# Variants of a minibinder against a bacterial killer suppression protein

Target, killer suppression protein: MARTIMNRLAVLKNAQTLSLVPATRPERRHQLTGGRGGQYAVDLVHPHRLIFVPRHKPLPRRTGGGLDTDRVTAITILEVIDYH

Starting binder: SNFDLSEPYVIKAGDPRYTATIYRRKDGIVVAKITTPDLVAYLEMSEEDARRLADFLEHPKAGKFKATIIMNPQ

The two are predicted to dock like this:
Amino acid sequence: MARTIMNRLAVLKNAQTLSLVPATRPERRHQLTGGRGGQYAVDLVHPHRLIFVPRHKPLPRRTGGGLDTDRVTAITILEVIDYH
Amino acid sequence: SNFDLSEPYVIKAGDPRYTATIYRRKDGIVVAKITTPDLVAYLEMSEEDARRLADFLEHPKAGKFKATIIMNPQ
């Protein structure tokens, strides 16, 4: 898992915006819902995921009110979870 | 692990193409240099977050650590 973490951190650092972090495998960047609303994840080694949030005040919003990932340039890593 | 960074702290993941080197710059900023086969990344972080990252990379499991990533500003 350490190699995968190193890879994901390097991918996140080298992306210019959150929108450029791949939503396809192997990274599979995606937004979380429910009790983790506003959080994002990338896959690690199944079933683990790396959890992070945008680090902007205020958060950049699209016209529809959702996060404008094209303007997210800073994030905070929070944790690795064992996601079911 | 409790490291004072008098020398760079190197973490290898069993594959020499993957390393994390944690060091202190001359200006006092702690940096994690992460090298993979395709990418190199320099992460500026607090000493506490760097210690947590090092512990996590040496003993990976589900758990909390915080790191701030400023994506490529260019």

All structures and effects come from comparing computed models of the complex, and none is measured.

## The central sheet and neighboring loops

The first step is L43A/A62G. In the starting binder, strand residue L43 lies against target L9 and K13, and loop residue A62 touches target I81. Predicted affinity is about the same, and the starting design is retained. Neither smaller residue keeps a steady contact, which suggests that these side chains contribute little here.

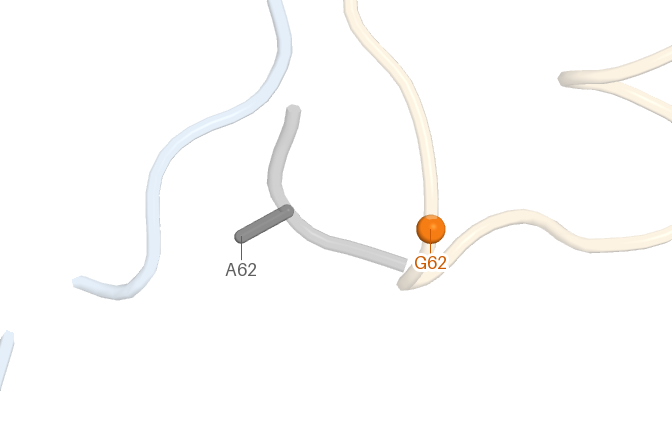
Close-up of A62G with the old binder laid onto the new pose; old side chains are gray, new ones orange and target residues, where drawn, blue. Throughout, dashed lines are the polar contacts of just the one model drawn; some don't hold up in repeat predictions, and the text doesn't count them.

T36S/F65E changes two binder loops. T36 touches target M6, while F65 rests on target L50 and I77 and shares a backbone hydrogen bond with L78. Predicted affinity is far lower, and the variant cannot be placed reliably on the target. A charge beside hydrophobic residues is a plausible cause, although the lost methyl group at position 36 may also matter.

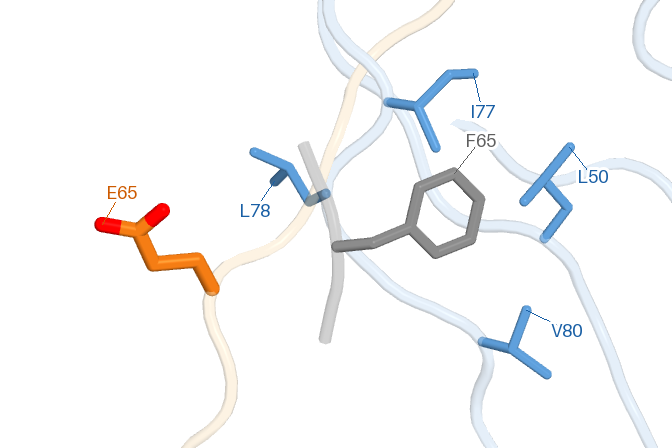
F65E, overlaid on the earlier pose, with target L50, I77, L78 and V80.

A62Y/F65W enlarges the binder residue facing target I81 and the one facing L50 and I77. Predicted affinity is essentially unchanged. Y62 reaches target H48 and hydrogen-bonds to D82, and W65 touches target L9 and I77. The backbone bond to target L78 is lost, which may offset these additions.

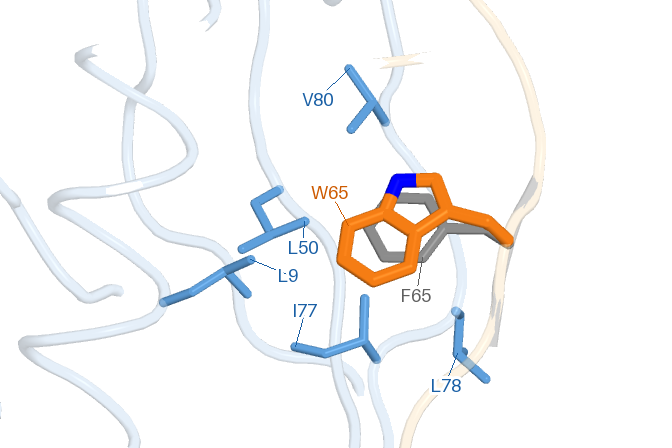
F65W with target L9, L50, I77, L78 and V80.

## The C-terminal strand and its surroundings

I70A/M71V shortens two residues at the end of the binder's last strand. The I70 backbone bonds to target K13, while M71 contacts target Q16, T17, L18, T73 and I75. The variant has far lower predicted affinity and no dependable binding position. Short, branched valine may be unable to fill the space that methionine occupies, but its effect is not separated from that of I70A.

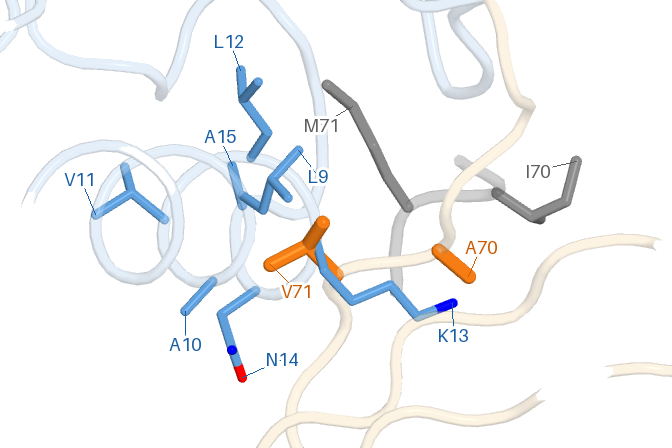
I70A/M71V, overlaid on the earlier pose, with target residues L9 through A15.

The next step, V40A/A62Q, alters a binder strand residue whose backbone bonds to target N14, along with the alanine beside target I81. Predicted affinity holds level, so the start remains the best design so far. A40 keeps the bond, as expected of a main-chain interaction. Q62 adds a hydrogen bond to the backbone of target D82 without evident benefit.

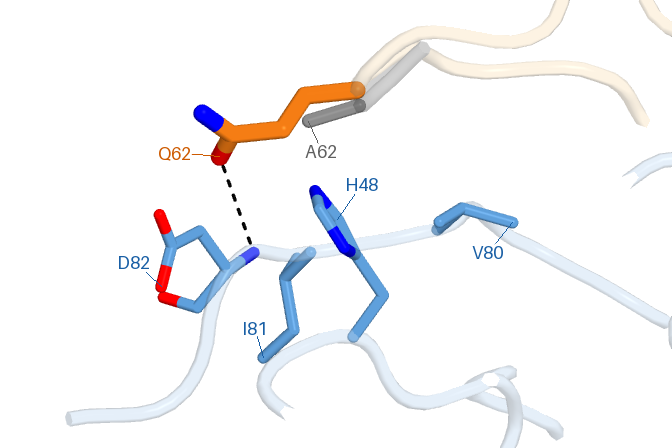
A62Q with target H48, V80, I81 and D82.

I70Y/N72G replaces two binder residues that engage the target through their backbones, I70 with K13 and N72 with K13 and A15. Predicted affinity is higher, and this variant becomes the best design so far. Y70 adds contact with target A74, and G72 makes a further backbone bond to target K13. Glycine's flexibility may let the loop settle more favorably, though either mutation could contribute.

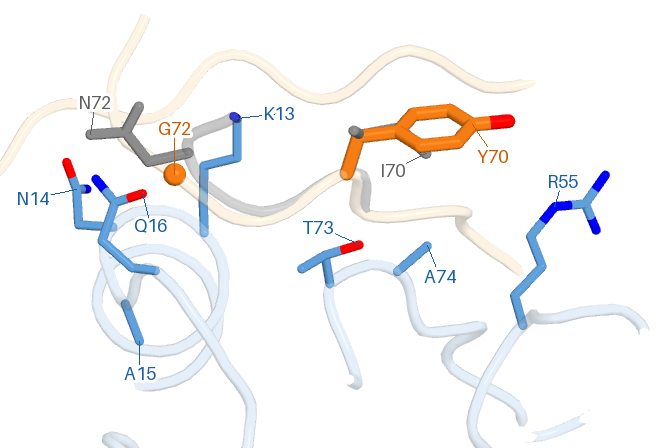
I70Y/N72G with nearby target residues, including K13, A15 and A74.

On this new background, T68F/P73L changes the binder strand residue touching target R55 and the loop proline touching target N14. There is no appreciable change in predicted affinity, and the pair is not kept. F68 extends to target A74, while L73 only grazes the surface, so a small gain and a small loss may cancel.

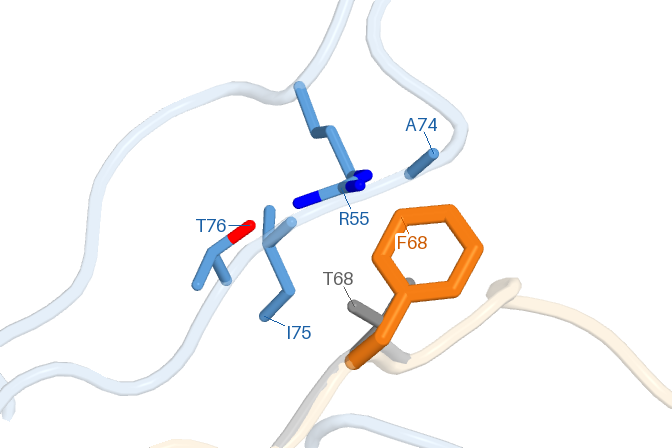
T68F with target R55, A74, I75 and T76.

## Packing against the target helix and strand

I34V/F65A trims binder strand residue I34, which contacts target M6 and L9, and removes the ring lying on target L50 and I77. The result is higher predicted affinity, and both mutations are carried forward. V34 still touches target M6, and A65 keeps both the contact with target I77 and the backbone bond to L78. Binder F56 now reaches target L50 and E79, suggesting that less bulk lets neighboring residues repack.

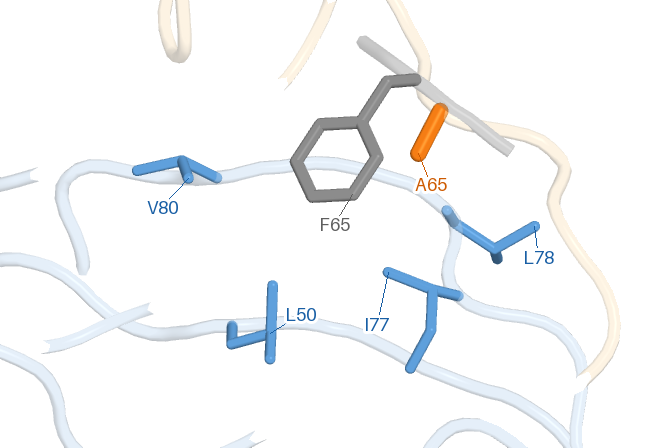
F65A with target L50, I77, L78 and V80.

Y18W/I69Y enlarges two binder side chains. Loop residue Y18 touches target R3, while strand residue I69 lies against target K13 and I77 and pairs with the I75 backbone. Predicted affinity falls sharply, and the modelled complex is too uncertain to assign contacts. Tyrosine may be too large for the space beside the paired strands, but the tryptophan could also be responsible.

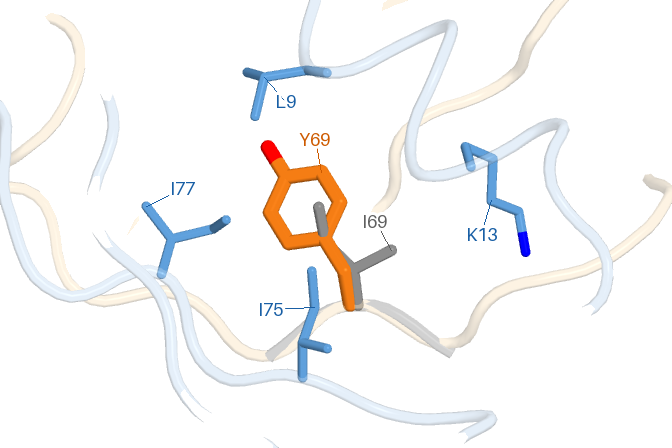
I69Y with target L9, K13, I75 and I77.

In L39M/P60D, both binder positions lie in loops, L39 against target A10 and V11, and P60 against target M1 and I5. Predicted affinity is lower. M39 retains the leucine's partners, while D60 bonds to the backbone of target A2 and no longer touches I5. Binder K66 also loses a backbone bond to target I77. Replacing the rigid proline may rearrange this loop, although a cost from methionine is not excluded.

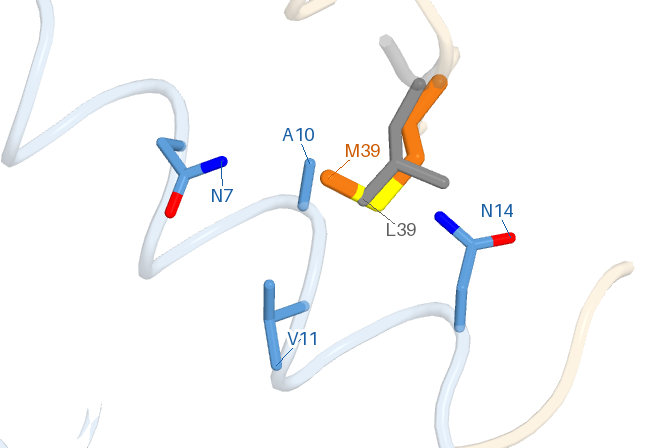
L39M with target N7, A10, V11 and N14.

L39T/M71F changes the same leucine together with binder M71, which now contacts target A15, T17, L18 and T73. This pair gives far lower predicted affinity. F71 touches a wider patch, including target L12, V72 and I75, and T39 hydrogen-bonds to target N14, but binder V40 loses its backbone bond to that asparagine. The rigid ring may distort the local fit, so broader contact need not be favorable.

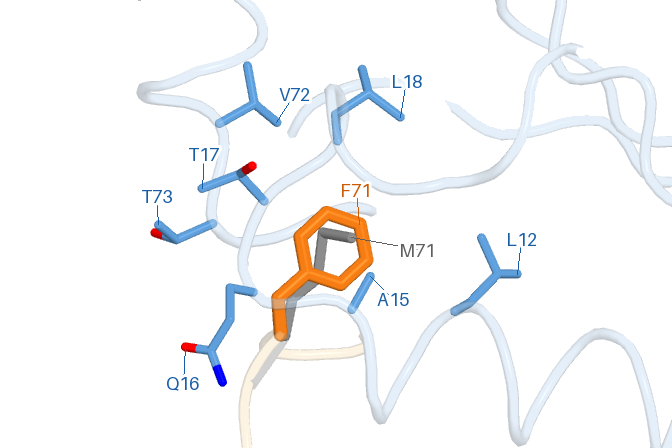
M71F with target L12, A15, Q16, T17, L18, V72 and T73.

L53F/F56I moves an aromatic ring along the binder helix. L53 only brushes target L9, whereas F56 contacts target I5, L50, E79 and V80. Predicted affinity is higher, making this the best design so far. F53 rests against target L9, I56 makes only light contact, and binder Y18 gains contact with target M6 and a hydrogen bond to N7. Redistributing the bulk may seat the target helix better.

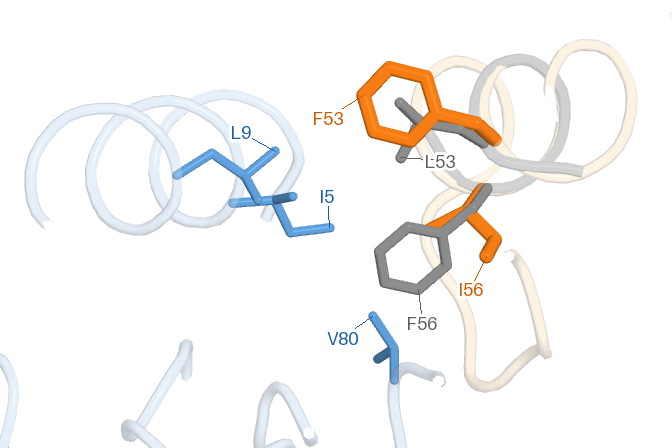
L53F/F56I, with the old binder laid onto the new pose, beside target I5, L9 and V80.

## Side chains along the strands and loops

K66E/P73R alters charge in the binder's loops. K66 touches target L78, and P73 now sits loosely near target K13, N14 and Q16. Predicted affinity stays about the same, and neither mutation is adopted. E66 keeps the lysine's contact and R73 scarcely reaches target Q16, so charge appears to matter little at these sites.

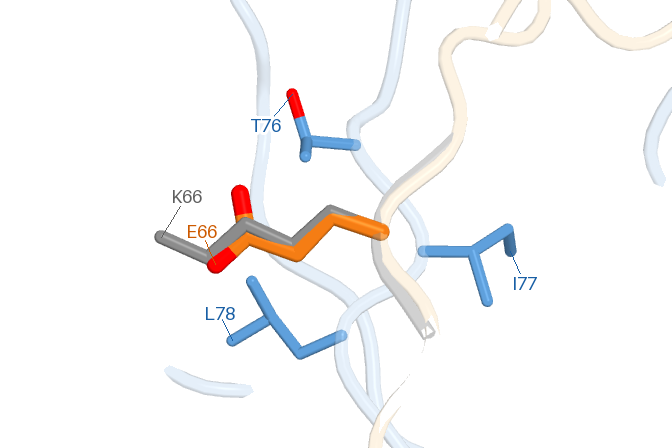
K66E with target T76, I77 and L78.

T68I/Y70E replaces the binder strand residues that touch target R55 and A74, respectively. Predicted affinity is similar, and the best design so far stands. I68 maintains its contact, while E70 loses target A74 but preserves the backbone bond to K13. Position 70 therefore seems to act mainly through its main chain.

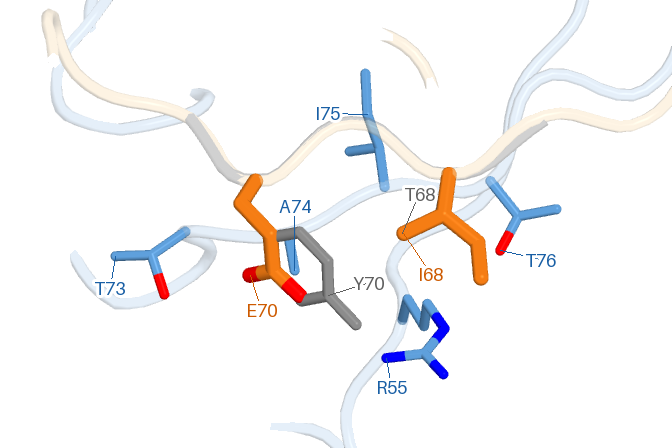
T68I/Y70E with target R55, T73, A74, I75 and T76.

L39S/M71L changes binder L39, now against target A10 and N14, and the methionine beside target A15, T17, L18 and T73. The step leaves predicted affinity level and is not carried forward. S39 hydrogen-bonds to target N14, and L71 contacts target T17, T73, A74 and I75. Leucine probably approximates methionine's size and reach better than valine or phenylalanine does.

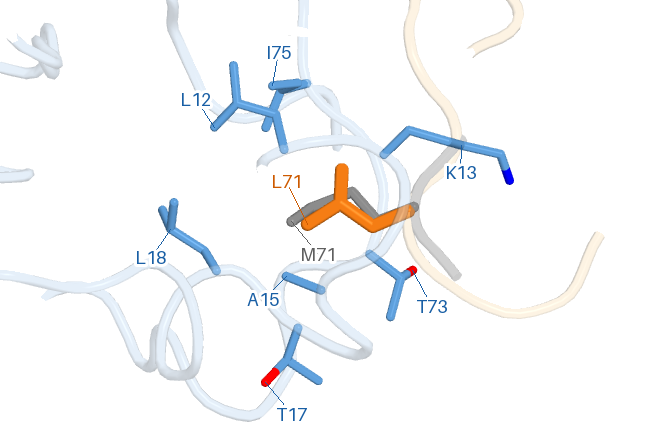
M71L with nearby target residues, including T17, L18, T73 and I75.

V34I/T36V alters two binder residues that both touch target M6, restoring the original isoleucine at one of them. Predicted affinity is again comparable, and the pair is not retained. I34 regains target L9 and V36 stays on target M6. Similarly shaped, branched side chains appear interchangeable here, with no clear need for the threonine hydroxyl.

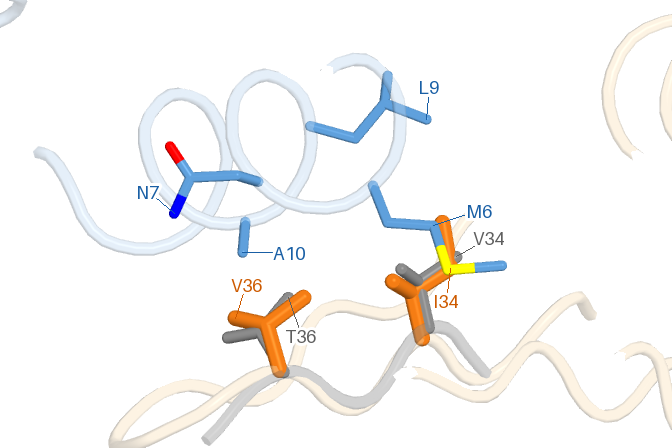
V34I/T36V with target M6, N7, L9 and A10.

## The whole interface

The best design overall combines I70Y/N72G, I34V/F65A and L53F/F56I. Its interface is modelled with confidence, and its predicted affinity is far higher than that of the start.

Final binder: SNFDLSEPYVIKAGDPRYTATIYRRKDGIVVAKVTTPDLVAYLEMSEEDARRFADILEHPKAGKAKATIYMGPQ

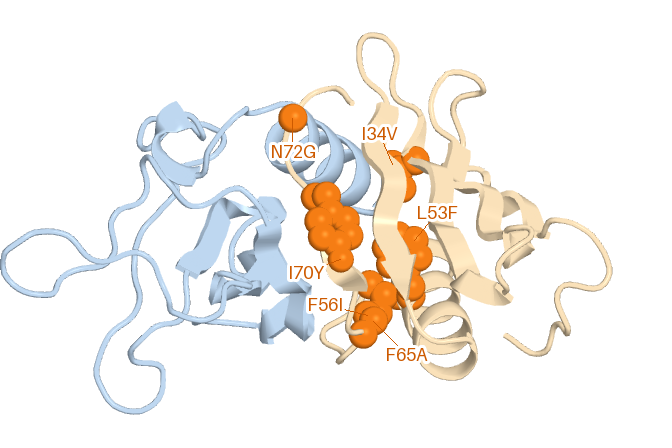
The final complex, with the target pale blue, the binder pale orange and the side chains that differ from the start as orange spheres.

The predictions favor a binder that pairs its backbone with the target strand while covering the target's N-terminal helix with largely hydrophobic side chains. Binder positions 63, 65, 67, 69 and 71 bond to the backbones of target V80, L78, I77, I75 and T73, respectively. The main chain at binder positions 40, 70 and 72 secures the end of the target helix, from K13 to A15.

Against that helix, the favored binder has tyrosine at 18, modest branched residues at 34 and 36, and phenylalanine at 53 paired with isoleucine at 56. Along the strand, it has alanine at 65, isoleucine at 69, methionine or leucine at 71 and glycine at 72. Positions 62, 66, 68 and 73 tolerate varied side chains.

The predictions argue against glutamate at 65, valine or phenylalanine at 71, and the pairs Y18W/I69Y and L39M/P60D. Because every step changes two residues, preferences at single positions remain inferences. Taken together, they favor side chains sized to fit around intact backbone pairing over those that simply add bulk or contacts.